Engineer: The target is a DUF2188 domain-containing protein from Hyphomicrobiales, and the binder is a nanobody.

Target sequence: MPTAAAPTTRPHFKIGRDREGHWIAVETHGRGGGYFRSRDDALHYARAEAGAGAVSFSNRPLALRLS

Starting design: EVQLVESGGGVVQPGGSLRLSCAASGFTFSNYSMYWYRQAAGIERELIASIGSEGFTKYVDSVKGRFTISRDNSENTMYLQMNSLRAEDTGLYYCAKDSKPDPPGMILFFGGPDVWGQGTLVTVSS

Computed backbone of the complex, before any changes:
């Protein structure tokens, strides 16, 4: 298991698809994310970035919240 | 020094077309996701199109089917082809560079922009 994230807030990444079926990993506090070729690529990125934080899967379509 | 320079803005009638360019220098352009934003008067900048280092694209709904983002990594240049222009497309158009290179397996990164151009003005007047 990765170690705990920075002490201020822990990252929480959600992994899922957009409405077009593309794999997304996105951090719920707006810290980043992206589109990936596969579910496994999204998961590997999310785990590396989250450290001891959370990674969860969503069955509902995820959407970009970058503004 | 990292620089982004937009060009191609101008005045056009509704239904017309423009092609914007963003010339990049001072970083390894081919490793980064890039963006077009626009800002209408009195409104916050909005992301309108994104392109990953290998050419994956995403658009906001208001420009889908009308605008095409593209890049030429050999020329360190990103483009925005704007067709079927409308009055609501009027504004300053900015290119932006993501703060980090695309990680392995990622096709479009959202690390957040760190460098912006000065903008190019597009005016669609009836």
């Amino acid at each position: 298991m990765p170690t705990a994230a920075a002490p201020t807030t822990r990252p929480h990444f959600k992994i899922g698809r957009d409405r077009e079926g593309h794999w997304i990993a996105v951090e719920t506090h707006g810290r980043g994310g992206g589109y990936f070729r596969s579910r496994d690529d999204a998961l590997h990125y999310a785990r590396a970035e989250a450290g001891a934080g959370a990674v969860s899967f969503s069955n509902r379509p995820l959407a970009l919240r970058l503004s | 020094e990292v620089q982004l320079v937009e060009s191609g803005g101008g005045v056009v009638q509704p239904g017309g077309s423009l092609r914007l360019s963003c010339a990049a220098s001072g970083f390894t352009f081919s490793n980064y996701s890039m963006y077009w934003y626009r800002q209408a008067a009195g409104i916050e900048r909005e992301l309108i199109a994104s392109i990953g280092s290998e050419g994956f694209t995403k658009y906001v709904d208001s420009v889908k089917g009308r605008f095409t983002i593209s890049r030429d990594n050999s020329e360190n240049t990103m483009y925005l082809q704007m067709n079927s222009l409308r009055a609501e497309d009027t504004g300053l158009y900015y290119c932006a560079k993501d703060s980090k290179p695309d990680p392995p397996g990622m096709i479009l990164f959202f690390g957040g922009p760190d460098v912006w151009g000065q903008g190019t003005l597009v005016t669609v007047s009836s």

How does the nanobody sit on it?

Analyst: The structures and binding outcomes alike are a model's predictions, not measurements. Numbering runs sequentially along each chain, without an antibody scheme.

The binder's CDR3 loop lies along the target strand from Gly33 to Phe36. Backbone hydrogen bonds join binder Gly105 to target Arg37, binder Ile107 and Leu108 to target Tyr35, and binder Phe110 to target Gly33. Binder Pro103, Met106 and Phe109 rest against Tyr45 on a target helix. In CDR2, Phe56 touches target His22 and Tyr35, while Lys58 forms salt bridges with target Asp18 and Glu20. Each mutant is compared with the incumbent, the best design so far.

Engineer: What does K58I do?

Analyst: Predicted binding is reduced, so the start remains the incumbent. Isoleucine has no charge to pair with target Asp18 and Glu20. Losing those salt bridges is the likely cause, though the model cannot place this mutant reliably.

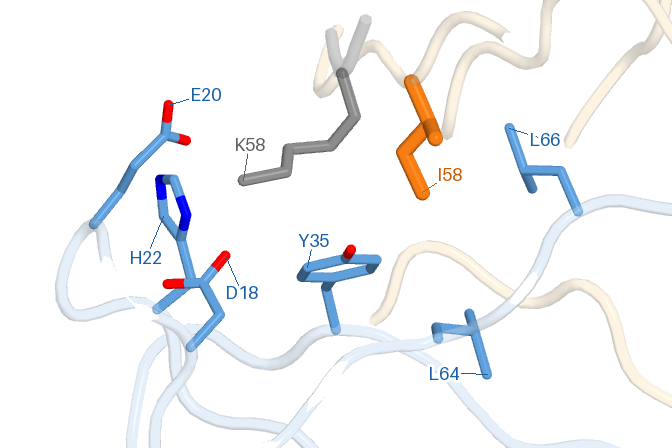
K58I beside target Asp18, Glu20 and Tyr35, with the old side chain in gray, the new one in orange and target residues in blue. The close-ups each come from a single predicted structure, whose polar contacts are dashed; the text counts only contacts that most of the models share.

Engineer: And F56M/K58T?

Analyst: That is a predicted loss. Methionine removes the ring that meets target His22 and Tyr35, and threonine removes the positive charge. Either could matter, and there is no dependable structure to inspect.

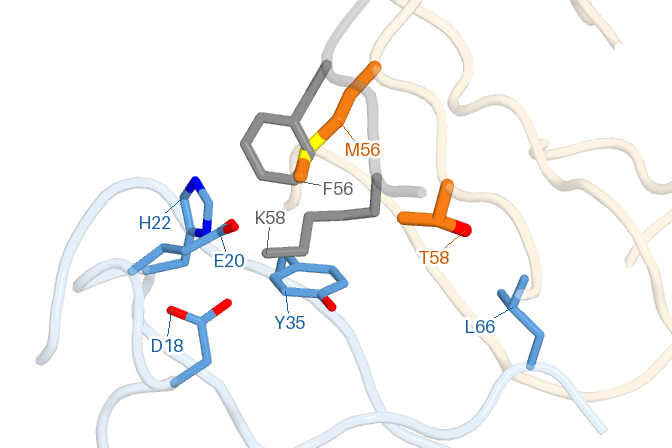
F56M/K58T near target Asp18, Glu20, His22 and Tyr35.

Engineer: What about F110Q, in CDR3?

Analyst: Predicted binding is essentially unchanged, and the incumbent stays. Glutamine keeps the backbone bond to target Gly33 and still touches Leu64, but gives up the ring's contacts with target Tyr35 and Leu66. Binder Phe109 also leaves target Tyr45. Those contacts seem dispensable in this design.

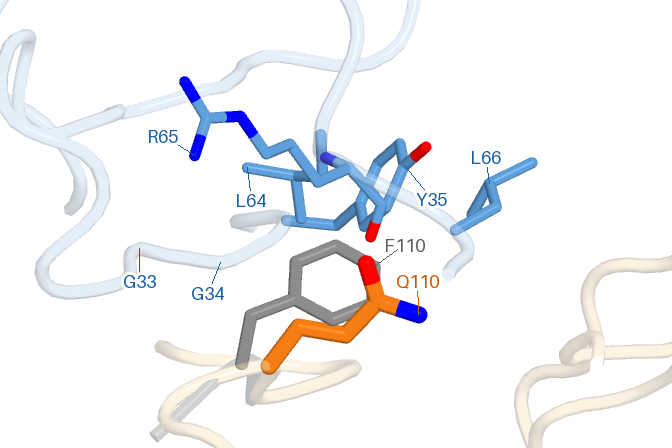
F110Q among target Gly33, Tyr35, Leu64 and Leu66.

Engineer: How does F109Y compare?

Analyst: It is about level in the predictions and is not kept. Tyrosine lies against target Tyr45 as phenylalanine does, and also reaches target Gly33. The added hydroxyl appears to be tolerated without offering much.

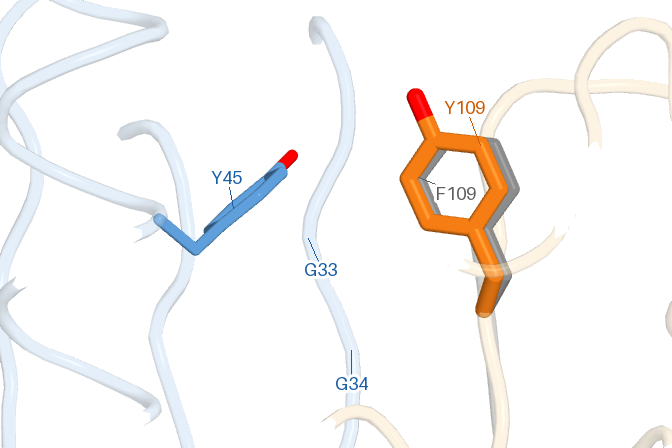
F109Y beside target Gly33, Gly34 and Tyr45.

Engineer: What happens with G105S/L108T?

Analyst: This mutant is less likely to bind, by the model, and its placement is uncertain. In the incumbent, both positions make backbone bonds to the target. Serine may restrict a shape that glycine allows, and threonine offers less nonpolar surface to target Tyr35, but the effects can't be separated.

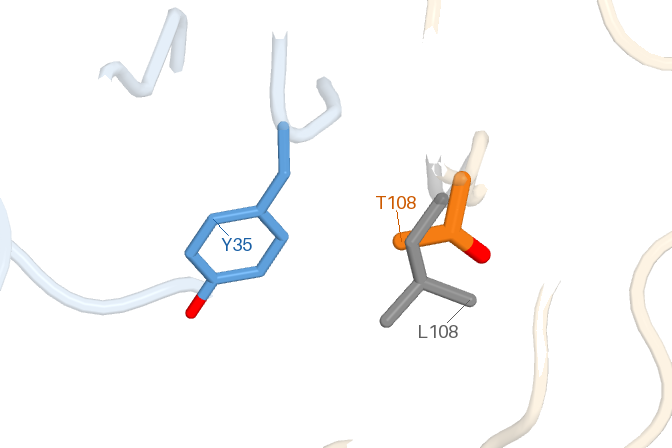
L108T next to target Tyr35.

Engineer: And K100R/G111D?

Analyst: Predicted binding is improved, and this becomes the incumbent. Neither original CDR3 residue has a steady contact with the target. Arg100 now forms a salt bridge with Glu49 on the target helix, while Asp111 puts a negative charge near that same glutamate. Arginine's long reach and broad charged tip plausibly outweigh the repulsion, though neither edit is seen alone.

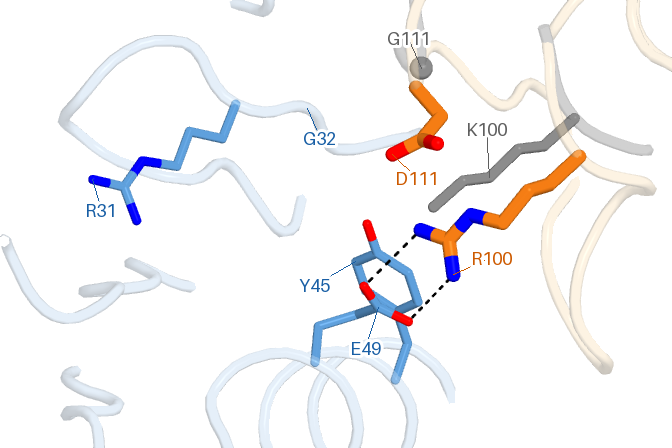
K100R/G111D near target Arg31, Tyr45 and Glu49.

Engineer: With those in place, what does F109G do?

Analyst: It gives a predicted gain and is carried forward with K100R/G111D. The ring against target Tyr45 is gone, and glycine only grazes target Gly33 and Gly34. Binder Met106 loses its contact with target Gly34, and binder Asp111 is no longer close to target Glu49. A flexible glycine may let the loop settle and ease that repulsion.

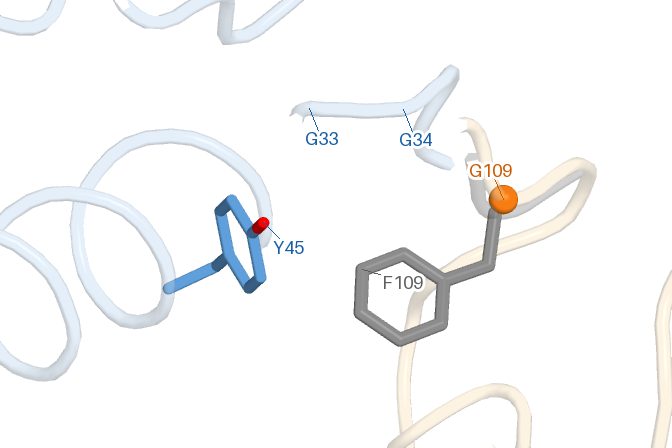
F109G beside target Gly33, Gly34 and Tyr45.

Engineer: How about L108Q/F110S?

Analyst: The predicted loss is large. Both backbone bonds survive, and Gln108 still meets target Tyr35. Ser110 adds a hydrogen bond to the backbone of target Gly33 but loses target Leu66. Replacing two hydrophobic side chains with polar ones probably costs more than that bond repays, with each edit's share unknown.

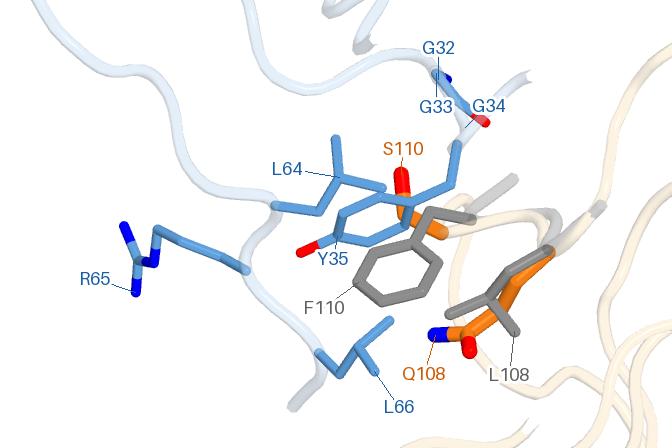
L108Q/F110S among target Gly33, Tyr35, Leu64 and Leu66.

Engineer: What does the model make of M106Y/L108M?

Analyst: Predicted binding is sharply reduced. Tyr106 touches target Phe36 and Tyr45 just as methionine does, and Met108 keeps leucine's backbone bond and packing with target Tyr35. The contacts don't explain the drop, though side-chain shape could be involved.

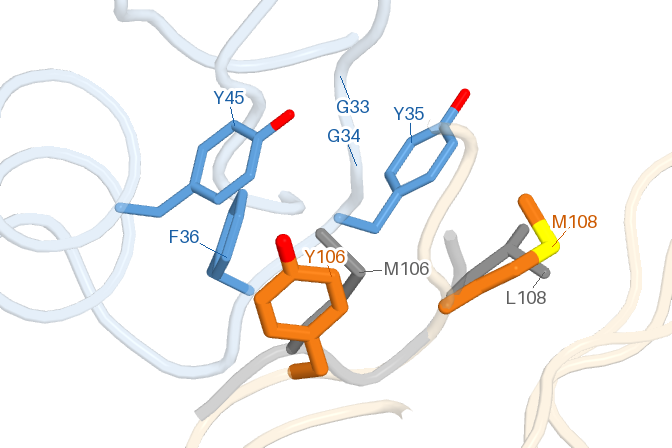
M106Y/L108M beside target Tyr35, Phe36 and Tyr45.

Engineer: And I107W/F110Q?

Analyst: The pair is expected to hurt. Trp107 retains isoleucine's contacts with target Tyr35, Phe36 and Arg37, while Gln110 loses target Leu66. Binder Asp111 gains hydrogen bonds to target Gly33 and Tyr45. Since F110Q alone is neutral in the starting design, tryptophan's bulk is a suspect, but the loop around it is now different.

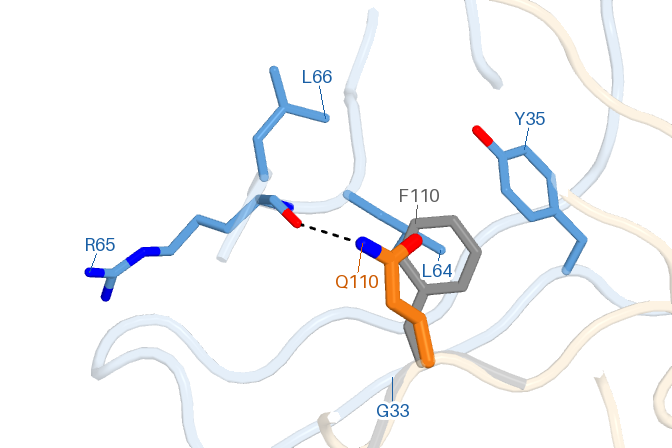
F110Q near target Gly33, Leu64 and Leu66.

Engineer: What about G105F/F110D?

Analyst: It is much less likely to bind, by the model, which finds no convincing arrangement for the complex. Phenylalanine may crowd the spot where glycine bonds to target Arg37, and aspartate would bring a charge up to the nonpolar target Leu64 and Leu66. Both explanations are inferred from the incumbent's structure.

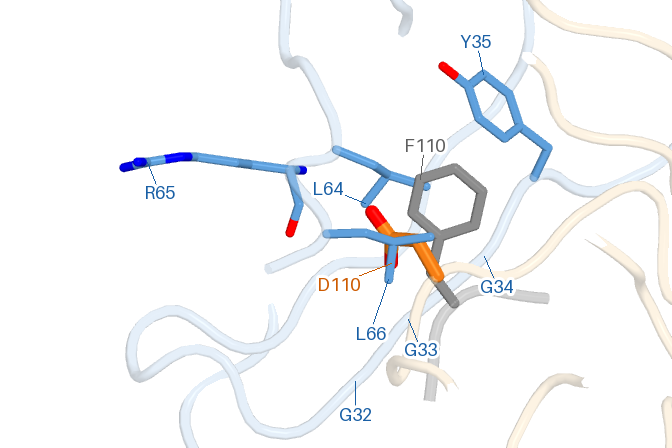
F110D laid onto the incumbent's pose, with target Gly33, Leu64 and Leu66.

Engineer: How does L108V/P113Q fare?

Analyst: It comes out as a predicted loss. Val108 keeps the bond and packing with target Tyr35, and binder position 113 has no steady contact before or after. Elsewhere, binder Phe56 leaves target Tyr35, binder Lys58 reaches target Leu66 and Ser67, and binder Tyr59 makes a backbone bond with that serine. The shorter valine or the loss of a rigid proline could be shifting the fit.

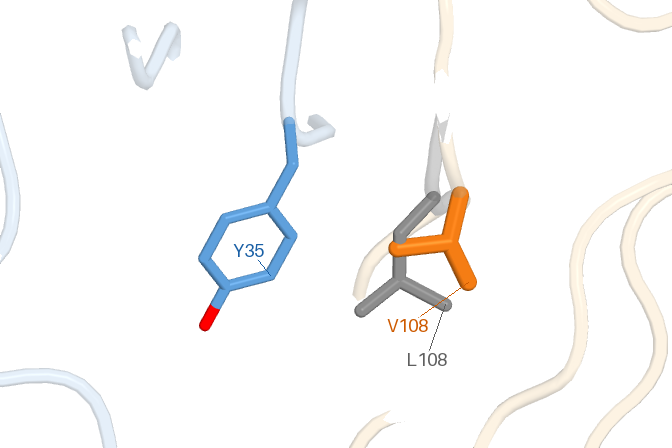
L108V next to target Tyr35.

Engineer: And L108E by itself?

Analyst: That edit is expected to hurt badly. Glutamate preserves the backbone bond and still lies against target Tyr35, and other binder residues even add contacts with target Gly32, Gly34 and Arg65. The likely cost is shielding a carboxylate from water against an aromatic ring, a setting that suits leucine. A contact can persist while its chemistry worsens.

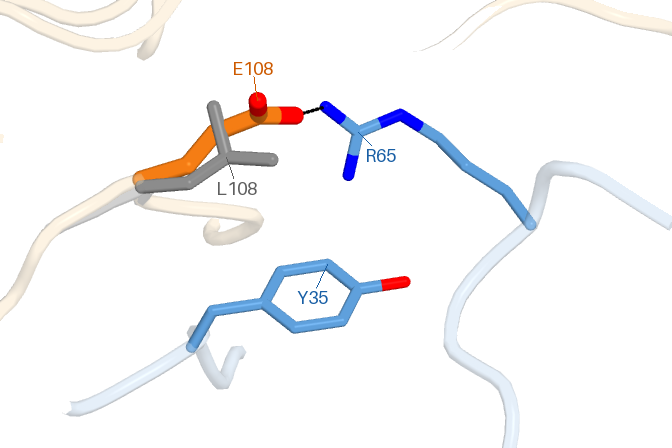
L108E with target Tyr35 and Arg65.

Engineer: Back in CDR2, what does E54Q do?

Analyst: There is no appreciable predicted change, so Glu54 stays. In the incumbent it forms a salt bridge with target Arg37, whereas glutamine has no lasting contact. That bridge seems to add little, perhaps because water satisfies those charges nearly as well.

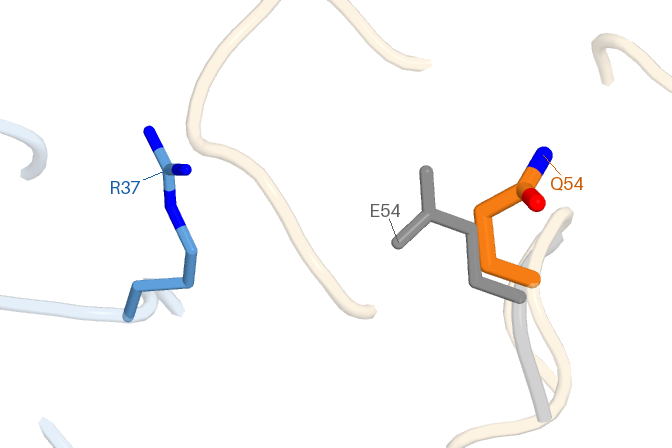
E54Q near target Arg37.

Engineer: What happens with G105I/L108Y?

Analyst: Predicted binding is greatly reduced. Ile105 touches target Phe36, Asp41, His44 and Tyr45, but glycine's backbone bond to target Arg37 is gone. Tyr108 keeps the contacts with target Tyr35, and binder Phe110 loses target Leu66. Extra bulk at either position may disturb the loop's alignment along the strand.

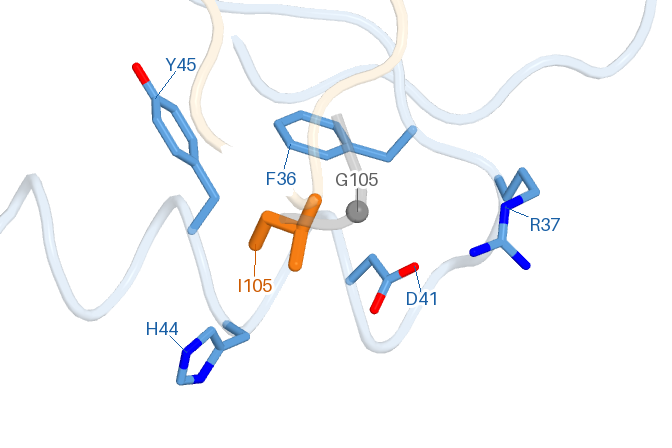
G105I among target Phe36, Arg37, Asp41, His44 and Tyr45.

Engineer: And Y35K/F56L, which changes the binder's own Tyr35?

Analyst: The model predicts a loss. That CDR1 position makes no steady target contact as tyrosine or lysine. Leu56 still meets target Tyr35 but loses target His22, suggesting that a ring spans the two better. An indirect effect of the lysine remains possible.

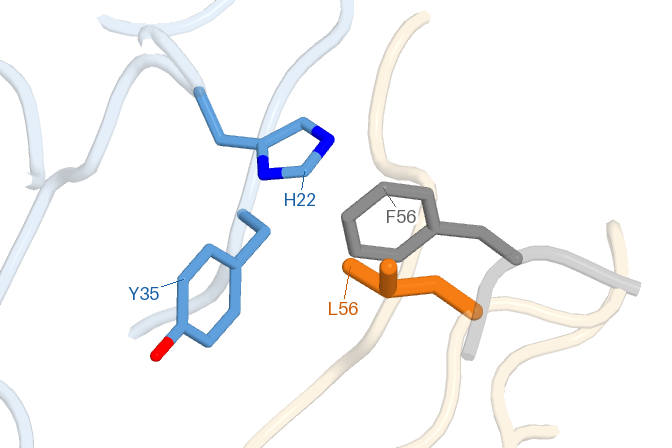
F56L beside target His22 and Tyr35.

Engineer: How about Y35R/G112A?

Analyst: Predicted binding is about the same, and the incumbent holds. Neither binder position engages the target steadily before or after, which fits that result. Binder Phe110 picks up a contact with target Arg65, with no evident benefit.

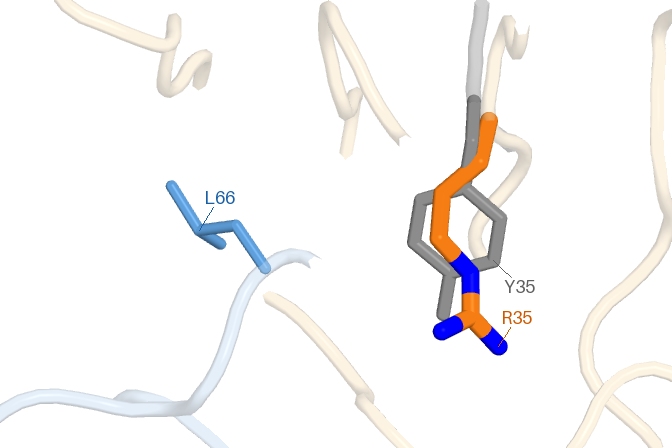
The binder's Y35R with target Leu66.

Engineer: What does M106I/D111E do?

Analyst: It makes binding less likely, by the model. Ile106 keeps target Phe36 but exchanges Tyr45 for Gly34. Glu111 hydrogen-bonds to target Tyr45 while bringing its charge near target Glu49. Isoleucine's shorter reach, the renewed repulsion or both could be responsible.

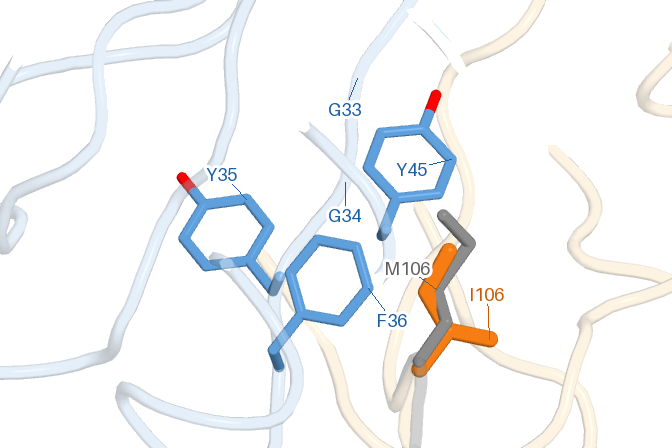
M106I near target Gly34, Phe36 and Tyr45.

Engineer: Which design ranks highest overall?

Analyst: The one carrying K100R/F109G/G111D. It shows a large predicted gain over the start, with moderate confidence in the modelled interface.

Its sequence: EVQLVESGGGVVQPGGSLRLSCAASGFTFSNYSMYWYRQAAGIERELIASIGSEGFTKYVDSVKGRFTISRDNSENTMYLQMNSLRAEDTGLYYCAKDSRPDPPGMILGFDGPDVWGQGTLVTVSS

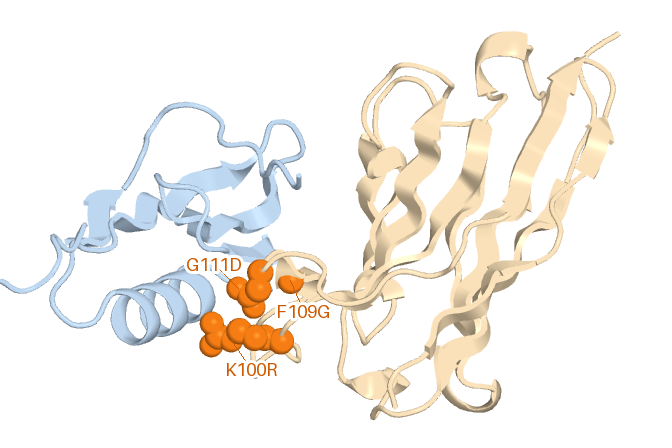
The whole final complex, with the target in pale blue, the binder in pale orange and the side chains that differ from the start as orange spheres.

Engineer: So what does this target want from a binder?

Analyst: The predictions favor a CDR3 that pairs its backbone with the target from Gly33 to Arg37 and covers that stretch with hydrophobic side chains. Leu108 against target Tyr35 is the clearest case: glutamate alone causes a large predicted loss, and every mutant replacing that leucine ranks lower. Binder Gly105, Met106 reaching target Phe36 and Tyr45, and Ile107 along the strand are also favored, though that evidence comes from paired edits. Binder Phe110 covers target Leu64 and Leu66, yet glutamine serves about as well in the starting design.

Around that core, they favor complementary charges: binder Lys58 for target Asp18 and Glu20, and Arg100, which comes together with Asp111, for target Glu49. With that pair present, glycine is preferred to phenylalanine at binder position 109. An aromatic residue at 56 appears to suit target His22 and Tyr35, while the salt bridge from binder Glu54 looks optional.

The predictions argue against removing the positive charge at 58 or putting a negative one at 108. Less certainly, they disfavor polar residues at 108, added bulk from 105 to 107, and a longer acidic side chain at 111 reaching toward target Glu49.